Engineer: The target is the CRISPR-associated endoribonuclease Cas2 from Thermodesulfobacteriota: MSELWVITYDISNDKARREVADCLKNYGQRVQYSIFECHISRTELTRLRSEIVSRIEKDDSVRYYFVCKWCEQKIGRQGRGKLTADPDFFRL

The starting nanobody is: QVQLVESGGGLVQAGGSLRLSCAASGFTFPIEVVRWYRQAPGKEREWVAAIDVEYGWTYYADSVKGRFTISRDNAKNTVYLQMNSLKPEDTAVYYCNVMASIGVDEYDSYWGQGTQVTVSA

Analyst: Every structure and outcome here is a computed prediction, with nothing measured in a lab.

Engineer: Does D52->G, in CDR2, reduce the binder's predicted affinity?

Analyst: Yes, predicted affinity falls sharply. The binder's D52 rests against S50, on a target helix, and hydrogen bonds to it. Glycine has no side chain to make that bond and may also loosen the loop, which could explain why the variant has no reliable docking position.

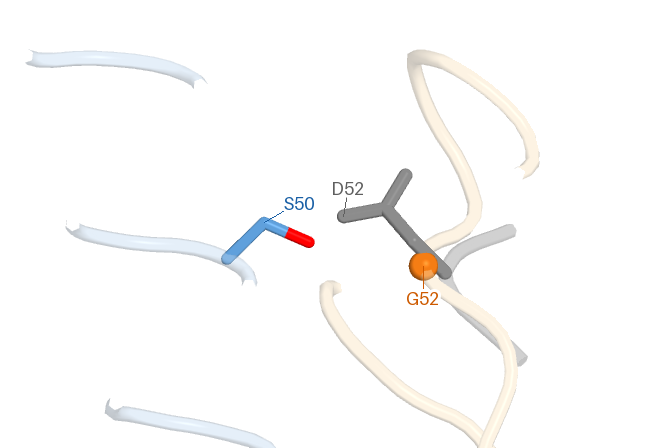
D52->G beside target S50, with the old side chain in gray, the new residue in orange and the target in blue. Dashes in these pictures mark polar contacts in a single prediction; the description keeps to bonds found in a majority of the models.

Engineer: Could V33->L, in CDR1, boost binding?

Analyst: No, it is expected to reduce binding greatly. The binder's V33 sits against target V53 and S54, and with leucine no clear bound arrangement emerges. Leucine is also hydrophobic, but it is longer and branches farther out, so its shape may fit poorly against the helix.

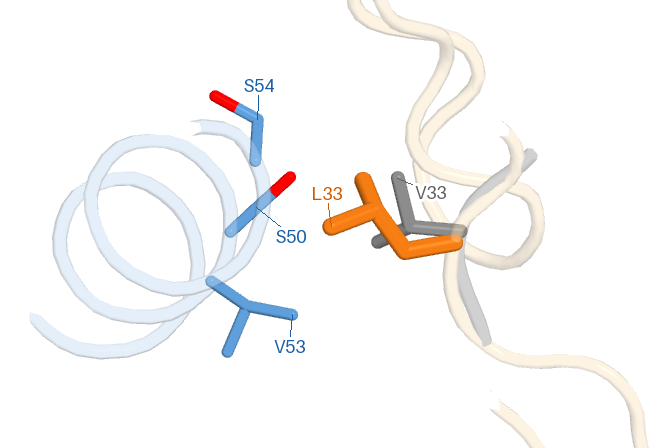
V33->L laid onto the earlier design's pose, with target S50, V53 and S54.

Engineer: Which direction does binding move with E32->R in CDR1, plus D105->E and Y107->K in CDR3?

Analyst: Steeply downward, in the prediction. In the baseline, binder E32 grazes target V53, binder Y107 lies against that same valine, and binder D105 forms a salt bridge with target R49. The variant cannot be placed with confidence. New positive charges near R49 might be repelled, but no single mutation can be blamed.

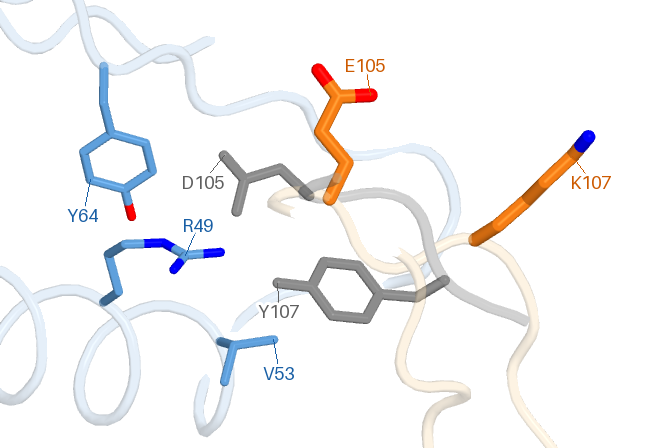
D105->E and Y107->K, with target R49, V53 and Y64.

Engineer: Would ordering S109->L, in CDR3, give me a better binder than I have now?

Analyst: No, one predicted to be much worse. The binder's small, polar S109 lies against K58 in a target loop. Leucine leaves the docking uncertain, perhaps because it is too bulky for that spot.

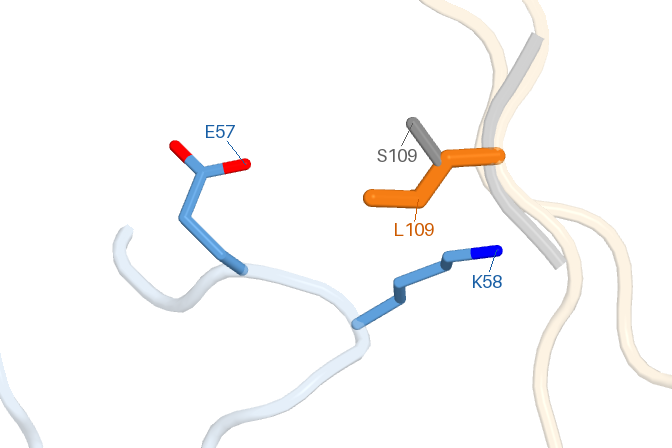
S109->L superimposed on the earlier design's pose, with target E57 and K58.

Engineer: Does R35->Q, in CDR1, hurt binding?

Analyst: Yes, it hurts modelled binding badly. The binder's R35 touches target S54, hydrogen bonds to the backbone of target I56 and forms a salt bridge with target E57. Glutamine is shorter and neutral, so it probably cannot cover those roles, and no dependable complex appears.

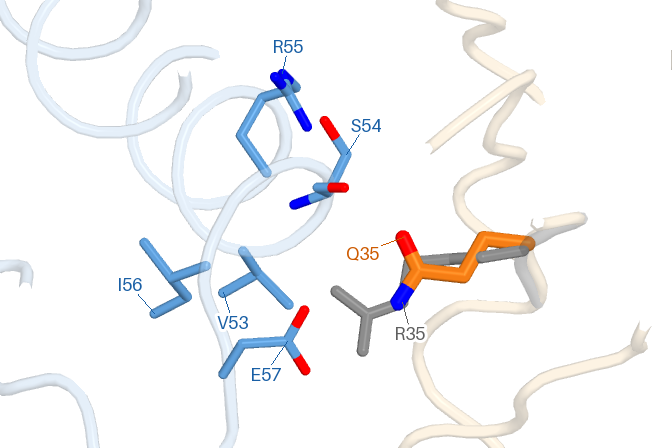
R35->Q laid onto the earlier design's pose, with target V53 through E57.

Engineer: Is S109->G, in CDR3, an upgrade or a downgrade?

Analyst: A large predicted downgrade. Glycine removes the serine side chain beside target K58, and the binder's placement becomes unclear. Since both a larger and a smaller residue fare poorly, crowding cannot be the whole explanation. Serine may help hold CDR3 in shape.

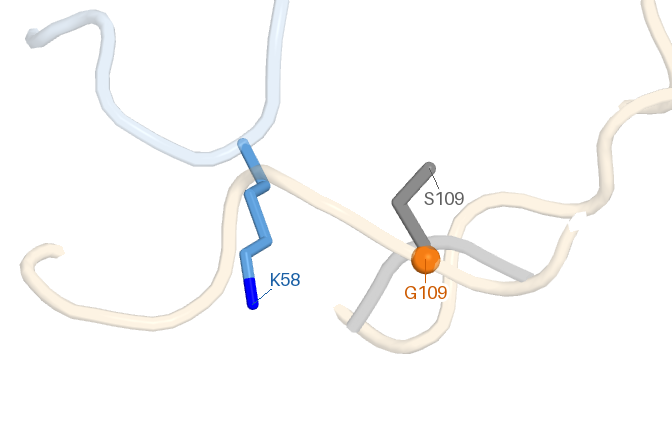
S109->G superimposed on the earlier design's pose, with target K58.

Engineer: Does A100->V, in CDR3, reduce affinity?

Analyst: No, predicted affinity increases, and this variant becomes the baseline. Neither alanine nor valine makes a consistent contact with the target, so the contacts do not explain the gain. A branched side chain might steady the loop, but that is conjecture.

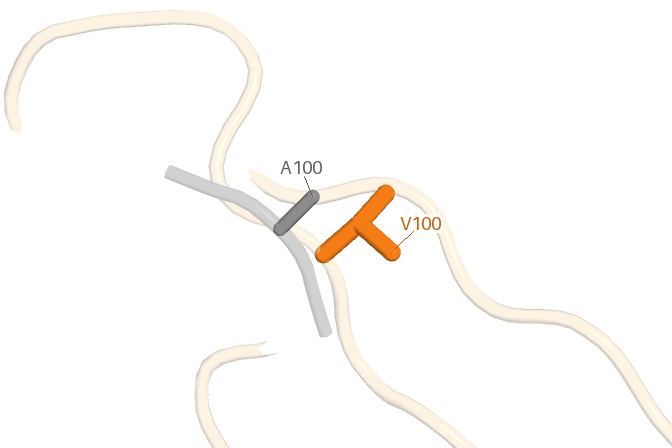
A100->V, with no target residue close enough to be drawn.

Engineer: On that baseline, could W57->F, in CDR2, strengthen binding?

Analyst: No, computed binding is much weaker. The binder's W57 spreads across T46, R47 and S50 on the target helix. Phenylalanine is still aromatic, yet gives no trustworthy pose, possibly because its smaller ring covers too little of that surface.

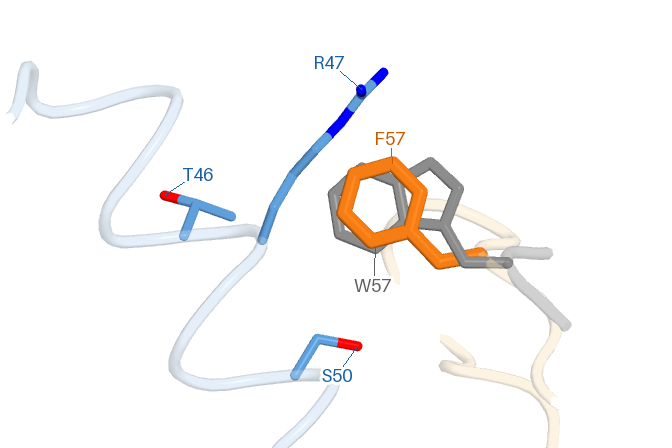
W57->F, with target T46, R47 and S50.

Engineer: Which way does binding move with W57->Q?

Analyst: Far downward, according to the prediction. Glutamine can donate a hydrogen bond as tryptophan can, but it has no ring to lay over target T46, R47 and S50. The docking is unresolved, which suggests that a donor alone is not enough.

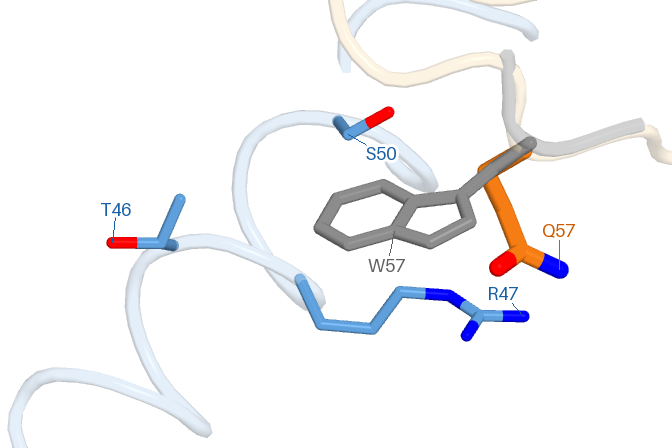
W57->Q laid onto the earlier design's pose, with target T46, R47 and S50.

Engineer: Would W57->S give me a better binder?

Analyst: No, it is expected to be far worse. Serine would leave most of tryptophan's space against target T46, R47 and S50 empty. That lost packing probably accounts for the lack of a convincing complex.

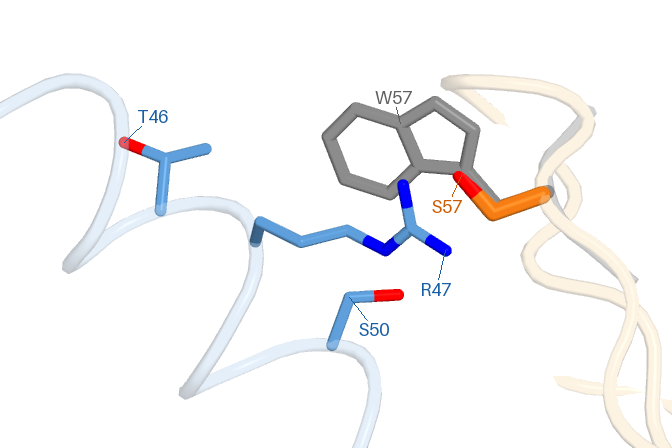
W57->S superimposed on the earlier design's pose, with target T46, R47 and S50.

Engineer: Does D108->N, in CDR3, hurt binding?

Analyst: Yes, predicted binding suffers severely. In the current baseline, binder D108 forms a salt bridge with target K58, and with asparagine there is no reliable placement. Asparagine keeps nearly the same size and shape, so the negative charge is probably what matters.

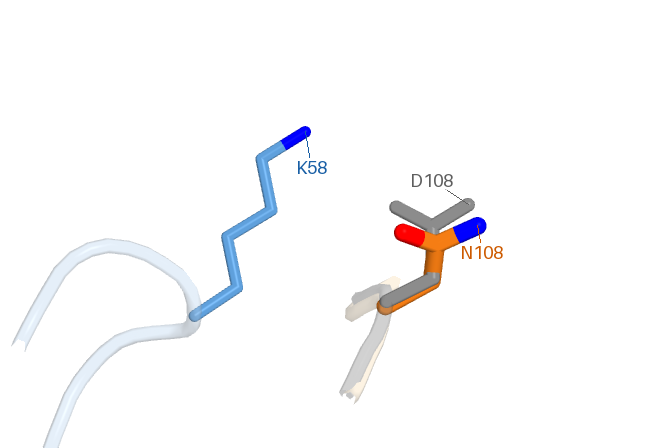
D108->N laid onto the earlier design's pose, with target K58.

Engineer: Is E32->D in CDR1, together with D52->H and Y59->Q in CDR2, an upgrade or a downgrade?

Analyst: A major downgrade, as modelled. In the baseline, binder E32 only brushes target V53, while binder D52 and Y59 both hydrogen bond to target S50. The tyrosine also covers target S50, E51 and S54. The variant has no well-defined pose. Disturbing the contacts around S50 is a plausible cause, though the mutations' effects cannot be separated.

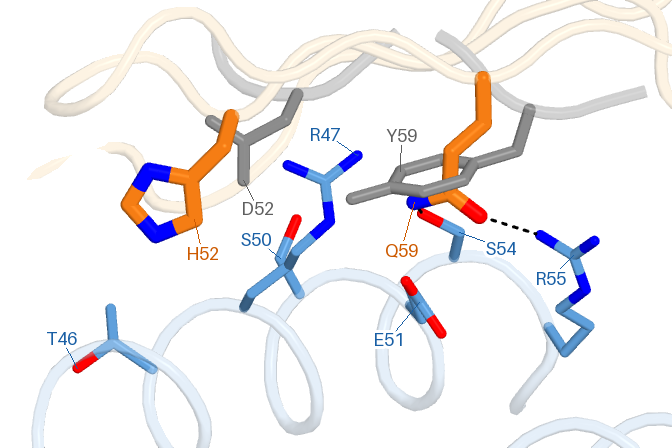
Y59->Q and D52->H, with target residues including S50, E51 and S54.

Engineer: Does W57->Y lower affinity?

Analyst: Yes, computed affinity drops a long way. Tyrosine offers both a ring and a polar group, yet the binder's position is uncertain. Taken with the other replacements, this suggests that target T46, R47 and S50 suit tryptophan's broad, fused rings.

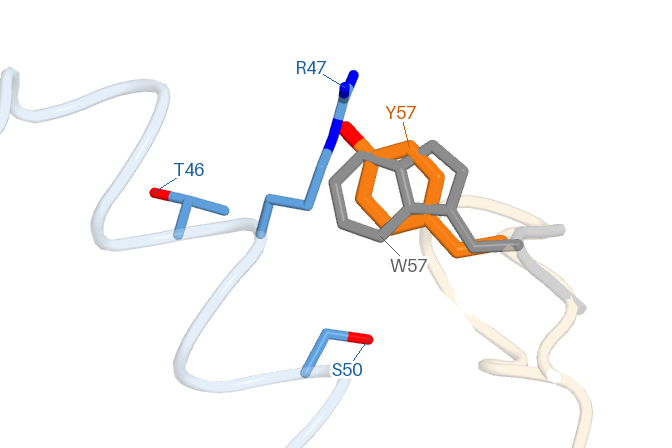
W57->Y, with target T46, R47 and S50.

Engineer: Could V33->Q, in CDR1, boost binding?

Analyst: Yes, it is predicted to boost binding, and it joins A100->V in the baseline. At this stage, binder V33 simply rests against target S54. Glutamine touches target V53 and S54, and hydrogen bonds to the side chain of target S50 and the backbones of S50 and S54. Nearby, binder R35 gains a hydrogen bond to the backbone of target V53 but stops packing against S54, and binder M99 comes against target E57.

Leucine also lengthens this side chain and fares poorly on the starting design, so the benefit probably comes from glutamine's amide finding polar partners.

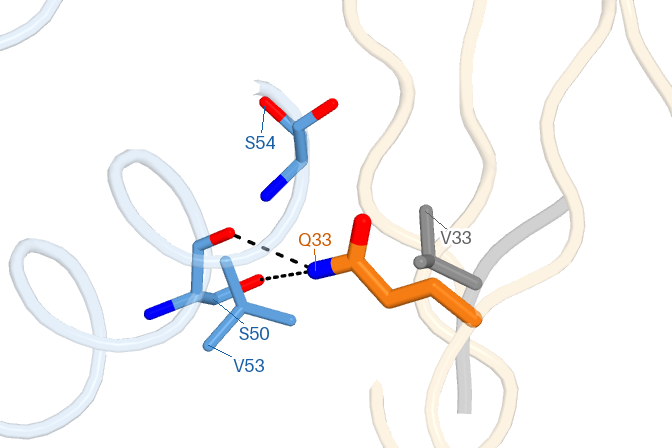
V33->Q, with target S50, V53 and S54.

Engineer: Where does binding go with Y59->F in CDR2, plus D105->G and Y107->L in CDR3?

Analyst: Upward in the prediction, and all three mutations enter the baseline. Binder F59 loses tyrosine's hydrogen bond to target S50, but still covers target S50, E51 and S54 and now reaches R47. Binder D105 by this point only skims target R49, V62, R63 and Y64, and glycine makes no lasting contact. Binder L107 sits against target V53, as the tyrosine does. Elsewhere, binder R35 regains its packing against target S54, while binder M99 loses its packing against target E57.

No one mutation can take the credit, but in this combination the hydroxyl, the acid and the CDR3 ring all appear dispensable.

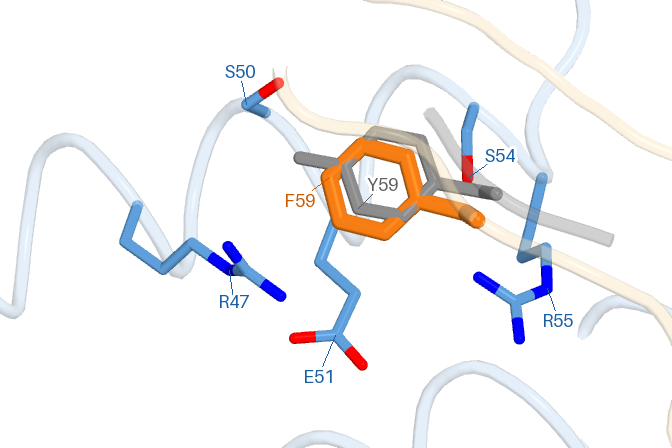
Y59->F, with target R47, S50, E51, S54 and R55.

Engineer: Would ordering R35->H, in CDR1, get me a better binder than that?

Analyst: No, a much worse one is predicted. Baseline R35 hydrogen bonds to the target backbone at V53, S54 and I56, leans on S54 and pairs with the charge of E57. The variant docks differently, with binder H35 against target T46 and S50. Like glutamine, histidine is shorter than arginine, and it is mostly uncharged, so arginine's reach and charge probably help set the orientation.

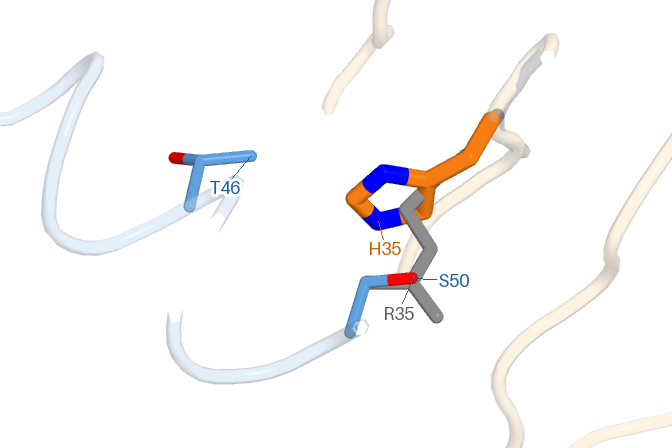
R35->H with the old binder laid onto the new pose, beside target T46 and S50.

Engineer: Does M99->L, in CDR3, harm binding?

Analyst: No, modelled binding is essentially unchanged, and the baseline keeps methionine. Binder M99 makes only glancing contact with target V53 and I56, and leucine just brushes V53. Exchanging similar hydrophobic residues at so light a contact probably changes little.

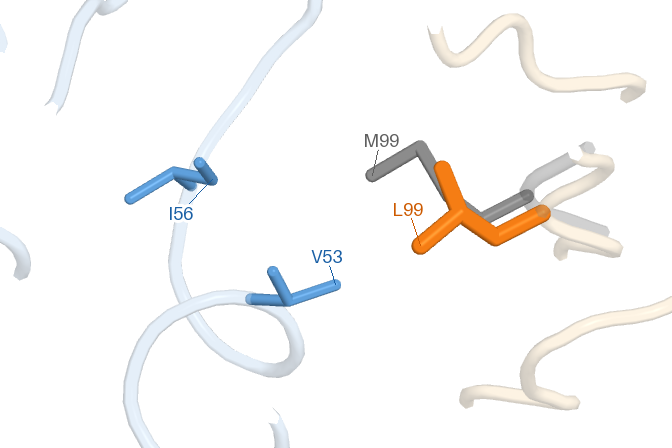
M99->L, with target V53 and I56.

Engineer: Is W57->K, in CDR2, an upgrade or a downgrade?

Analyst: A steep downgrade in predicted binding. Binder W57 still covers target T46, R47 and S50 in the baseline, and lysine yields no credible docking. Its charge may repel R47, but neutral replacements also fare badly, so losing the broad ring system is the simpler explanation.

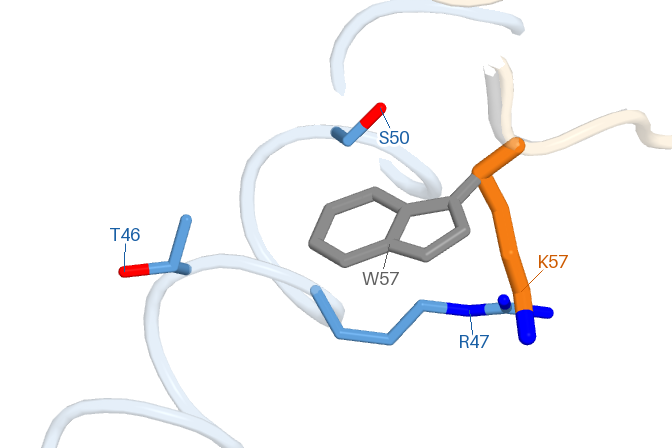
W57->K laid onto the earlier design's pose, with target T46, R47 and S50.

Engineer: Which design comes out best overall?

Analyst: The one carrying V33->Q, Y59->F, A100->V, D105->G and Y107->L. It is predicted to bind far better than the starting nanobody, with moderate confidence in its modelled interface.

Its sequence is: QVQLVESGGGLVQAGGSLRLSCAASGFTFPIEQVRWYRQAPGKEREWVAAIDVEYGWTFYADSVKGRFTISRDNAKNTVYLQMNSLKPEDTAVYYCNVMVSIGVGELDSYWGQGTQVTVSA

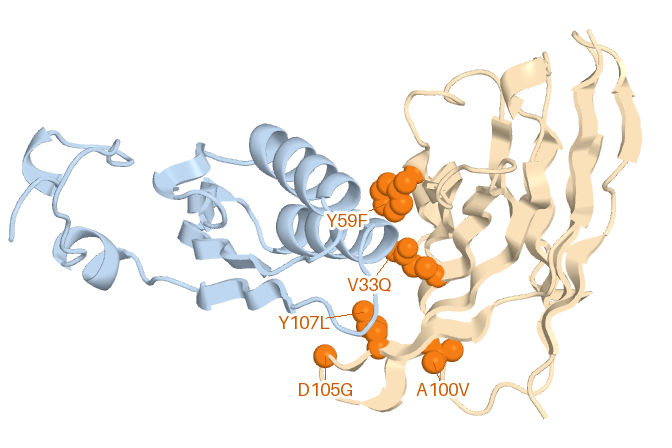
The whole final complex, with the target in pale blue, the binder in pale orange and the side chains that differ from the start as orange spheres.

Engineer: What does this target want from a binder?

Analyst: The predictions favor a binder that covers the target helix from T46 to R55 and matches the charges on the following loop. In CDR1, that means an amide at Q33 to hydrogen bond with the helix, and a long, positive R35 to reach the target's backbone and E57. In CDR2, they favor broad rings at W57 and F59, with D52 as a polar partner for target S50. In CDR3, they favor an acid at D108 facing target K58 and a hydrophobic residue at 107 against target V53. Valine is preferred to alanine at binder position 100, for reasons the contacts leave open.

The final model also pairs binder E32 with target R49, binder Y55 with target T46, and binder Y37, W47 and A50 with the target stretch from S54 to E57, though no variant tests these individually.

The predictions argue against shrinking binder W57, neutralizing R35 or D108, removing the side chain of D52, putting leucine at 33, or replacing S109 with leucine or glycine.